Substitutions in a nanobody designed against a PqqD family protein

The target was a PqqD family protein from Pseudomonadota, possibly a single domain of it: MQYRPNEPDVVSEILDGEAVVIHLQSGTYYSLRDAALDVWQGLAAGWTADDIAACLADDAGVARESVAEPVADFVAQLVAEELVVPYATAGRDAARPFAPRGVFAAPQLQKFTDMQEMLLIDPIHEVTEAGWPIKNPKAE

The starting binder was a nanobody of 116 residues: QVQLVESGGGLVRTGGSLRLSCAASGSTLGDYLYKWYRQAPGLQREWIATIVTPDVALYASSVEGRFTGSRENEETVYLYLNNLEPEDTAVYYCEVTPSGSQESYWGQGTQVTVSS

Predicted structure:
Amino acid sequence: MQYRPNEPDVVSEILDGEAVVIHLQSGTYYSLRDAALDVWQGLAAGWTADDIAACLADDAGVARESVAEPVADFVAQLVAEELVVPYATAGRDAARPFAPRGVFAAPQLQKFTDMQEMLLIDPIHEVTEAGWPIKNPKAE
Amino acid sequence: QVQLVESGGGLVRTGGSLRLSCAASGSTLGDYLYKWYRQAPGLQREWIATIVTPDVALYASSVEGRFTGSRENEETVYLYLNNLEPEDTAVYYCEVTPSGSQESYWGQGTQVTVSS
């Protein structure tokens, strides 16, 4: 089973090693870094969770079994948040969609109810004219 | 407190099929993921499936294409075991770990034995 970003309801942008993902219907924001970013990019390129896990394990020099479950758990969280949907496989990009990291840690889905919460966690996040929402009107 | 009870195990011949079930009771679990594991004698417990929605599950490569997981409702999940081989002989467990928790809840397991 293949999973792909839930477009057009879900939009994302990658900047400085982070994907910021927005579910337009719920208004929820998500931050994906490291392995989470790699999985996101792999799914967008048509890779299966199993293929992504194998690639991450090879990059880190660890057993594929130790990576498969954390990756599957993360994809399951993406499905539960409606960020990805099942997709009938027609093919995938041949080129790997993410660079090797050399280490593996379980991917994490960081969820925020508005942009202000996300800015507080990583102050280098900025809202730009290039398609990110205008600054959250409630600031603490 | 969550209690999980697996059932549906038994003795089956090579190439046979079984349906395992996992019933949860106790406190409301909310949005959580059911997982299936198995453990053969003398081996470490092996993750085999994560059940997400009624129609969505993710599998270890060792069982993909042969095993199918599904979720009937918040309290019941199934694991369909097809094309069983002797190496599938194990005690099968279901597990939940609530989001943001380090506490896992496990069933007592159900024995699957596959004969030649």

The site centred on a helical stretch of the target, with acidic E69 and D73 beside the small nonpolar A68, A72, V75, A76 and V79. On the binder, K35 formed salt bridges with E69 and D73, Y37 hydrogen-bonded to E69, and T50 to D73. Binder W47, L33, V52, V56 and L58 covered the nonpolar residues, with V56 also reaching target Y3 on a strand.

All structures and outcomes came from computation, and none was measured in an experiment. Residues are numbered sequentially along each chain, not by an antibody scheme. Each round was compared with the parent sequence, the best design up to then.

Round 1. V52W/L58W made the modelled interaction much weaker. In the binder's CDR2, V52 had rested on target A76 and V79, and L58 on A72, V75 and A76. The variant could not be placed reliably on the target. Two tryptophans may have been too bulky for this surface, though their effects could not be separated.

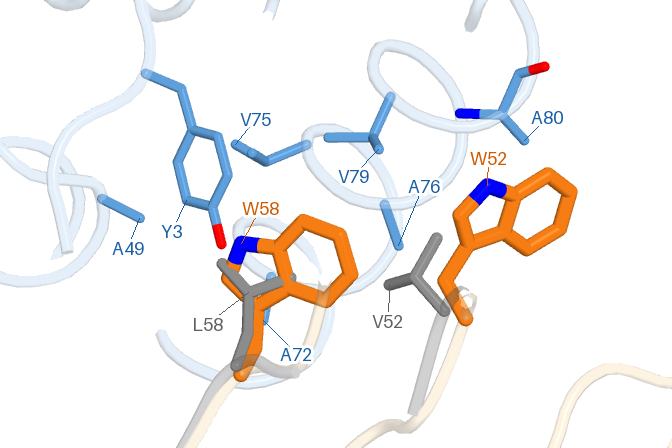
V52W/L58W laid onto the parent's pose near target A72, V75, A76 and V79, with old side chains gray, new ones orange and target residues blue. Each close-up shows one of several predicted models, with close polar atoms joined by dashes; the description keeps to bonds found in a majority of the models.

Round 2. L58Q was predicted to impair binding severely. The leucine's contacts with target A72, V75 and A76 gave way to an uncertain binding pose. A polar amide probably suited that patch poorly, since those side chains offered it no hydrogen-bond partner.

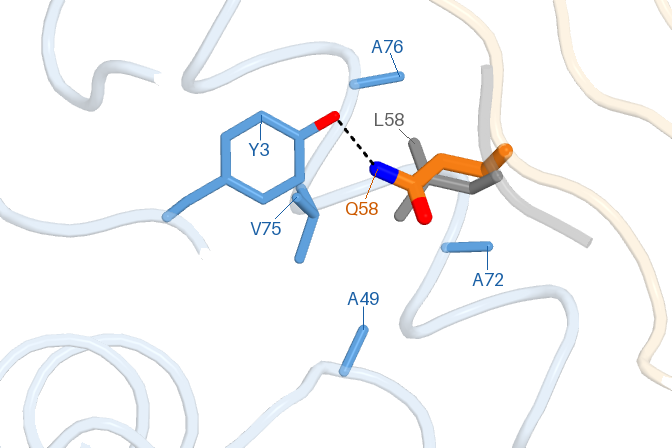
L58Q beside target A72, V75 and A76.

Round 3. K35E/T50L was computed to be highly unfavorable, and no dependable complex emerged. Glutamate put a negative charge where the CDR1 lysine had paired with target E69 and D73, while leucine lacked the hydroxyl with which T50 had bonded to D73. Either change could have been responsible.

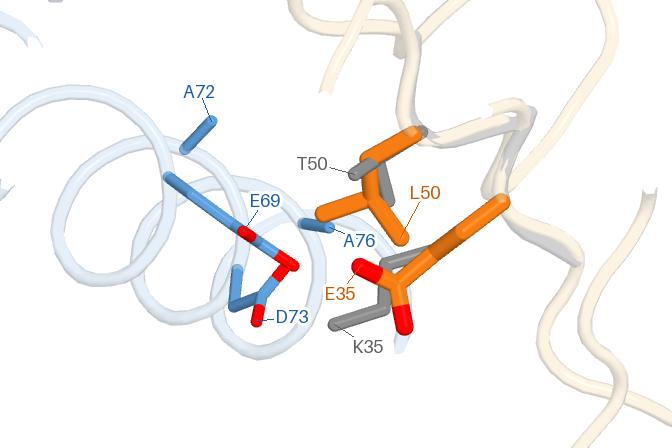
K35E/T50L laid onto the parent's pose near target E69 and D73.

Round 4. With L33H/T50M, the modelled interface deteriorated sharply, leaving the binder's position in doubt. A polar ring replaced the CDR1 leucine that had lain against target A76, and methionine could not supply the threonine's hydrogen bond to D73. Both were plausible causes.

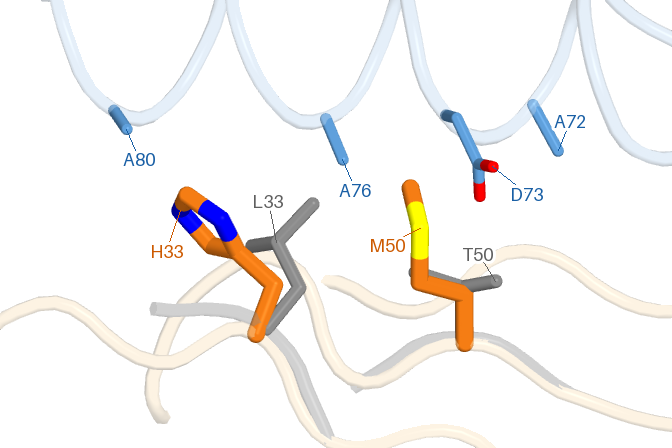
L33H/T50M laid onto the parent's pose near target D73 and A76.

Round 5. L58P greatly weakened the modelled interaction and again yielded no trustworthy pose. Proline is nonpolar, but it probably lacked the leucine's reach across target A72, V75 and A76. It may also have distorted the binder's backbone.

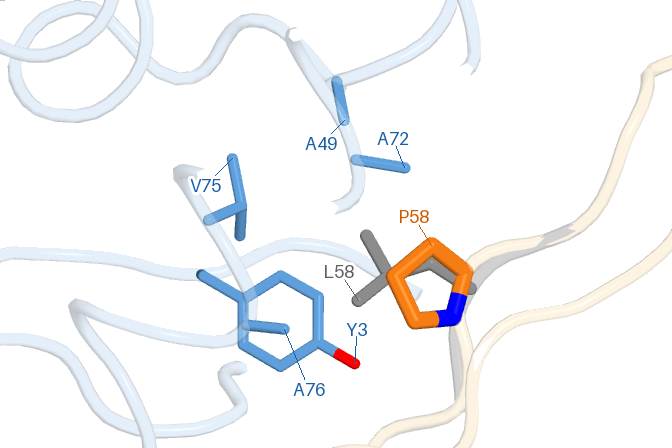
L58P laid onto the parent's pose near target A72, V75 and A76.

Round 6. V52G was predicted to improve binding greatly. The valine had touched target A76 and V79, whereas glycine made no lasting contact, and A76 exchanged binder L58 for V56 as a partner. Removing the side chain may have relieved crowding or let CDR2 settle differently, a reading compatible with the result for tryptophan in round 1. This variant became the parent sequence.

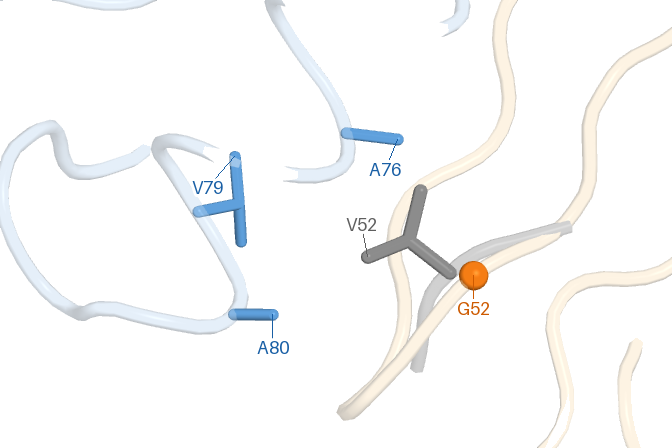
V52G beside target A76, V79 and A80.

Round 7. D31N was computed to be strongly unfavorable. Neither the aspartate nor its neutral counterpart at this CDR1 position touched the target consistently, so the contacts did not explain the loss.

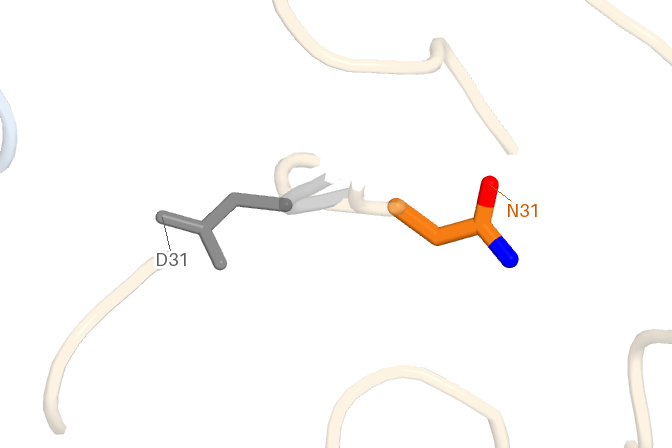
D31N, with no target residue near enough to be drawn.

Round 8. S99Y left predicted binding essentially unchanged. The CDR3 serine had made no regular contact, while the tyrosine reached target A80, and binder K35 added packing against E69. These extra contacts brought no clear benefit, and the parent sequence was retained.

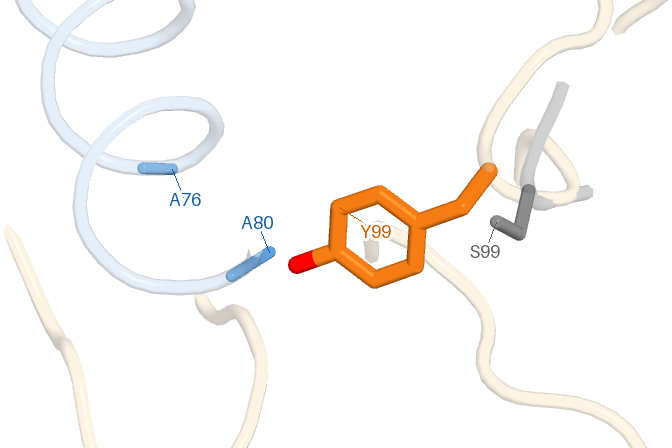
S99Y beside target A76 and A80.

Round 9. With T97W/S99Y, the modelled interaction got stronger. Binder Y99 now hydrogen-bonded to target E81, which the serine had not done, and K35 again packed against E69. Position 97 made no persistent contact as either threonine or tryptophan. Since S99Y alone had been neutral, the tryptophan appeared to make the difference, perhaps by shaping CDR3 so that the tyrosine met E81. Both substitutions were carried forward.

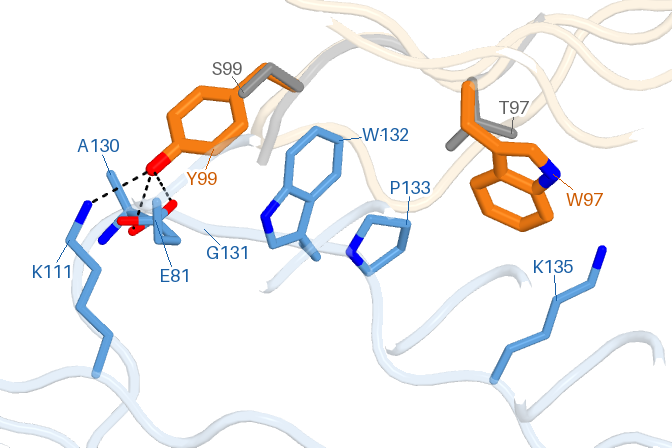
T97W/S99Y, with the old binder laid onto the new pose, near target E81, K111, W132 and P133.

Round 10. D55L/S101R was predicted to impair binding heavily. Binder position 55 in CDR2 only grazed target Y3 before and after, and position 101 in CDR3 formed no stable contact with either side chain. The pair made the binder more positive, but the contacts offered no reason for the decline.

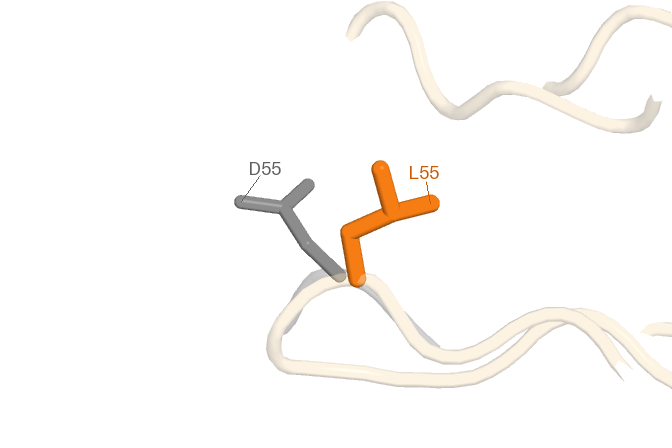
D55L, with no target residue close enough to appear.

Round 11. The modelled interface deteriorated markedly with D31S/W97F. Neither binder position held a consistent target contact before or after. The smaller ring might have supported CDR3 less well, but changing D31 alone had already been costly in round 7, so the cause remained open.

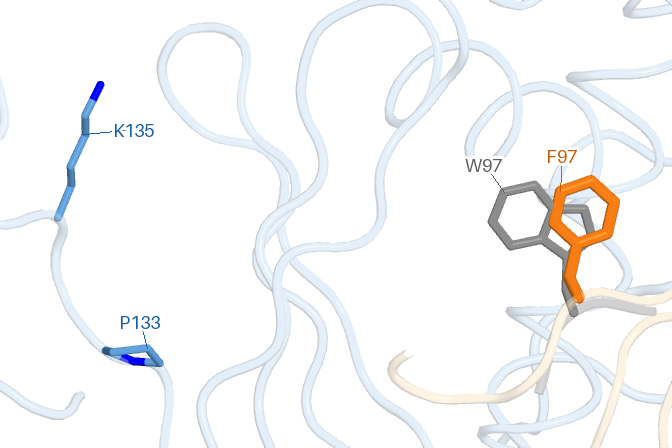
W97F beside target P133 and K135.

Round 12. D31R/Q102N made the modelled interaction far weaker. Unlike the aspartate, binder R31 reached the target and hydrogen-bonded to the backbone of A80, while CDR3 position 102 had no regular contact in either form. A new hydrogen bond thus did not guarantee a gain, and the loss went unexplained.

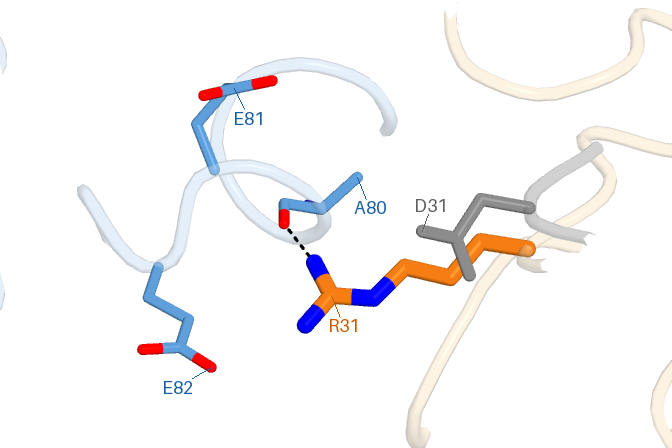
D31R beside target A80, E81 and E82.

Round 13. D55G/P98F was computed to be favorable. Glycine gave up the aspartate's faint contact with target Y3, and position 98 in CDR3 had no lasting contact as proline or phenylalanine. Elsewhere, binder W97 now lay against target D73 and Q77, V56 lost A76, and D31 came near the like-charged E81. Removing a proline and adding a glycine may have let the loops rearrange, though neither could be credited alone. The pair entered the parent sequence.

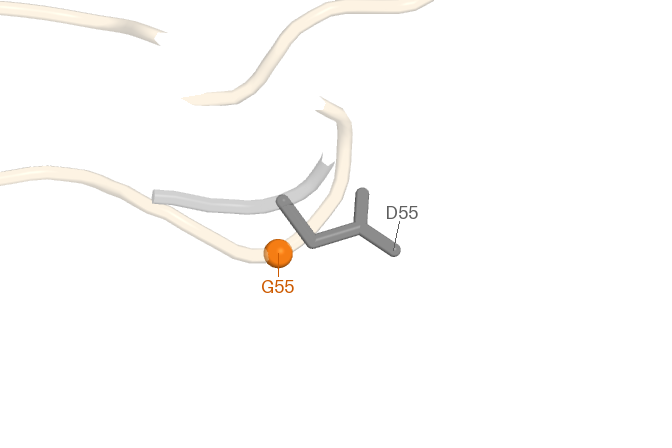
D55G, with no target residue within drawing range.

Round 14. D31N, tried on the new parent sequence, made little difference to predicted binding and was not kept. The asparagine removed the negative charge near target E81 and only brushed E81 and K111. Relief of that repulsion may have offset whatever had been lost in round 7. The same substitution evidently depended on its background.

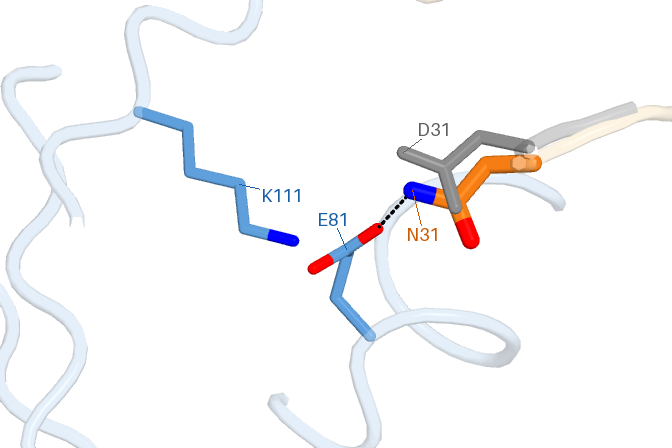
D31N beside target E81 and K111.

Round 15. D31A/L58P weakened the modelled interaction drastically. Alanine removed the like-charge pairing with target E81 but made no contact of its own. Proline kept A72 and lost the leucine's contact with V75. Round 5 made proline the likelier cause, although it was not isolated here.

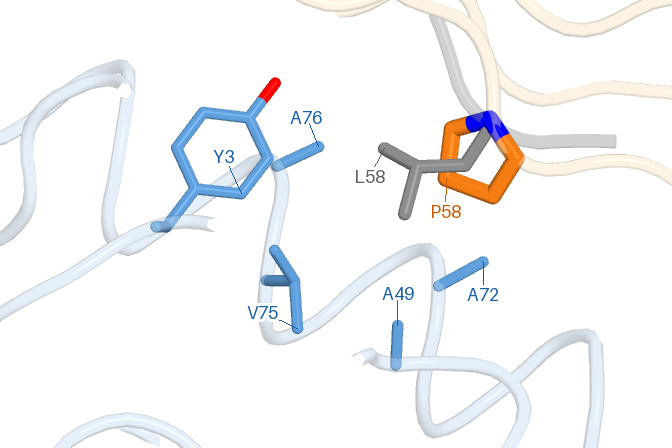
L58P beside target A72, V75 and A76.

Round 16. T50N/Y99D was predicted to be very damaging to binding, and the pose became unreliable. Binder T50 had packed against target D73 and hydrogen-bonded to it, while Y99 had rested on Q77 and bonded to E81. Asparagine, though polar, may not have matched the threonine's geometry, and aspartate risked repelling E81. Their shares of the loss were unknown.

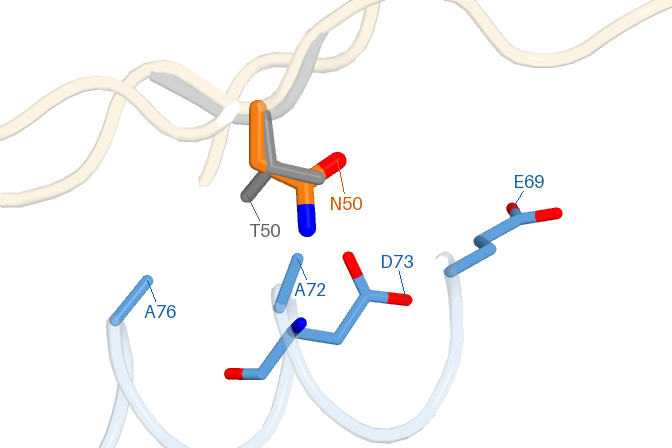
T50N laid onto the parent's pose near target E69 and D73.

Round 17. T53I/L58V was computed to be very unfavorable. In CDR2, isoleucine added target V79 to the threonine's contact with A80, while valine kept A72 but lost V75. The shorter reach at position 58 echoed round 15 and may have mattered, although the isoleucine could also have contributed.

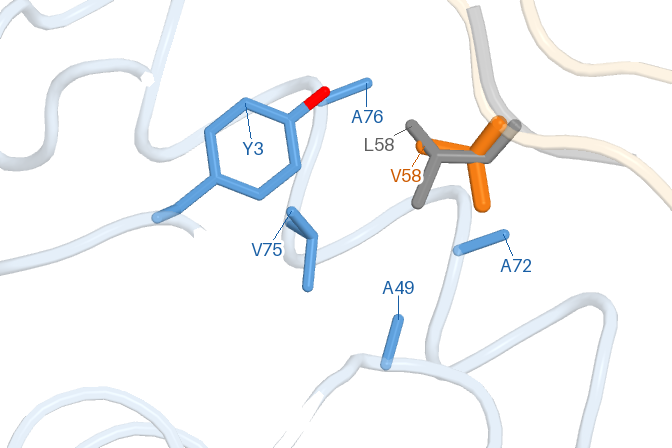
L58V beside target A72, V75 and A76.

The best design was that of round 13, carrying V52G/D55G/T97W/P98F/S99Y. Its interface was modelled with confidence, and it was predicted to bind far better than the start: QVQLVESGGGLVRTGGSLRLSCAASGSTLGDYLYKWYRQAPGLQREWIATIGTPGVALYASSVEGRFTGSRENEETVYLYLNNLEPEDTAVYYCEVWFYGSQESYWGQGTQVTVSS

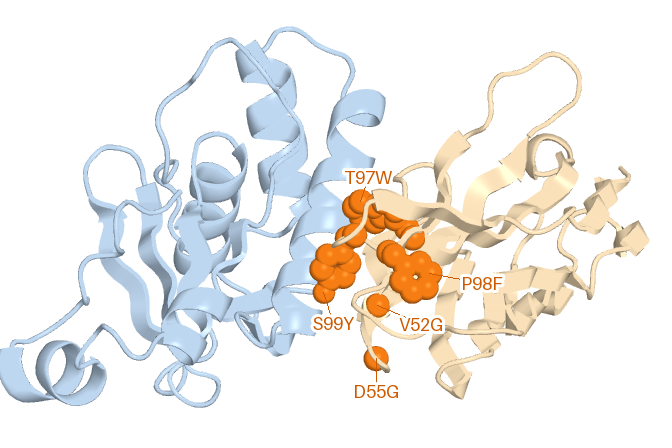
The whole final complex, with the target pale blue, the binder pale orange and side chains that differ from the start as orange spheres.

The predictions favored a binder that met the target's acidic residues with a positive charge and hydroxyl groups: K35 for E69 and D73, Y37 for E69, T50 for D73 and Y99 for E81. The nonpolar surface was best covered by L58 on A72 and V75, supported by W47, L33 and V56, with T53 against A80. Y37, W47 and V56 were never varied, so their case rested on contacts alone. Glycine at 52 gave the clearest single gain. Tryptophan at 97 helped alongside Y99 and ended up against target D73 and Q77, while G55 and F98 were supported only as a pair.

The models argued against polar, shorter or much bulkier residues at binder position 58, against replacing T50, and against acids at 35 or 99, though much of this evidence came from paired substitutions. No replacement of D31 brought a predicted gain, despite its final position near target E81. Overall, the predictions favored keeping the charged and nonpolar core, leaving room at position 52, and presenting aromatic side chains from CDR3.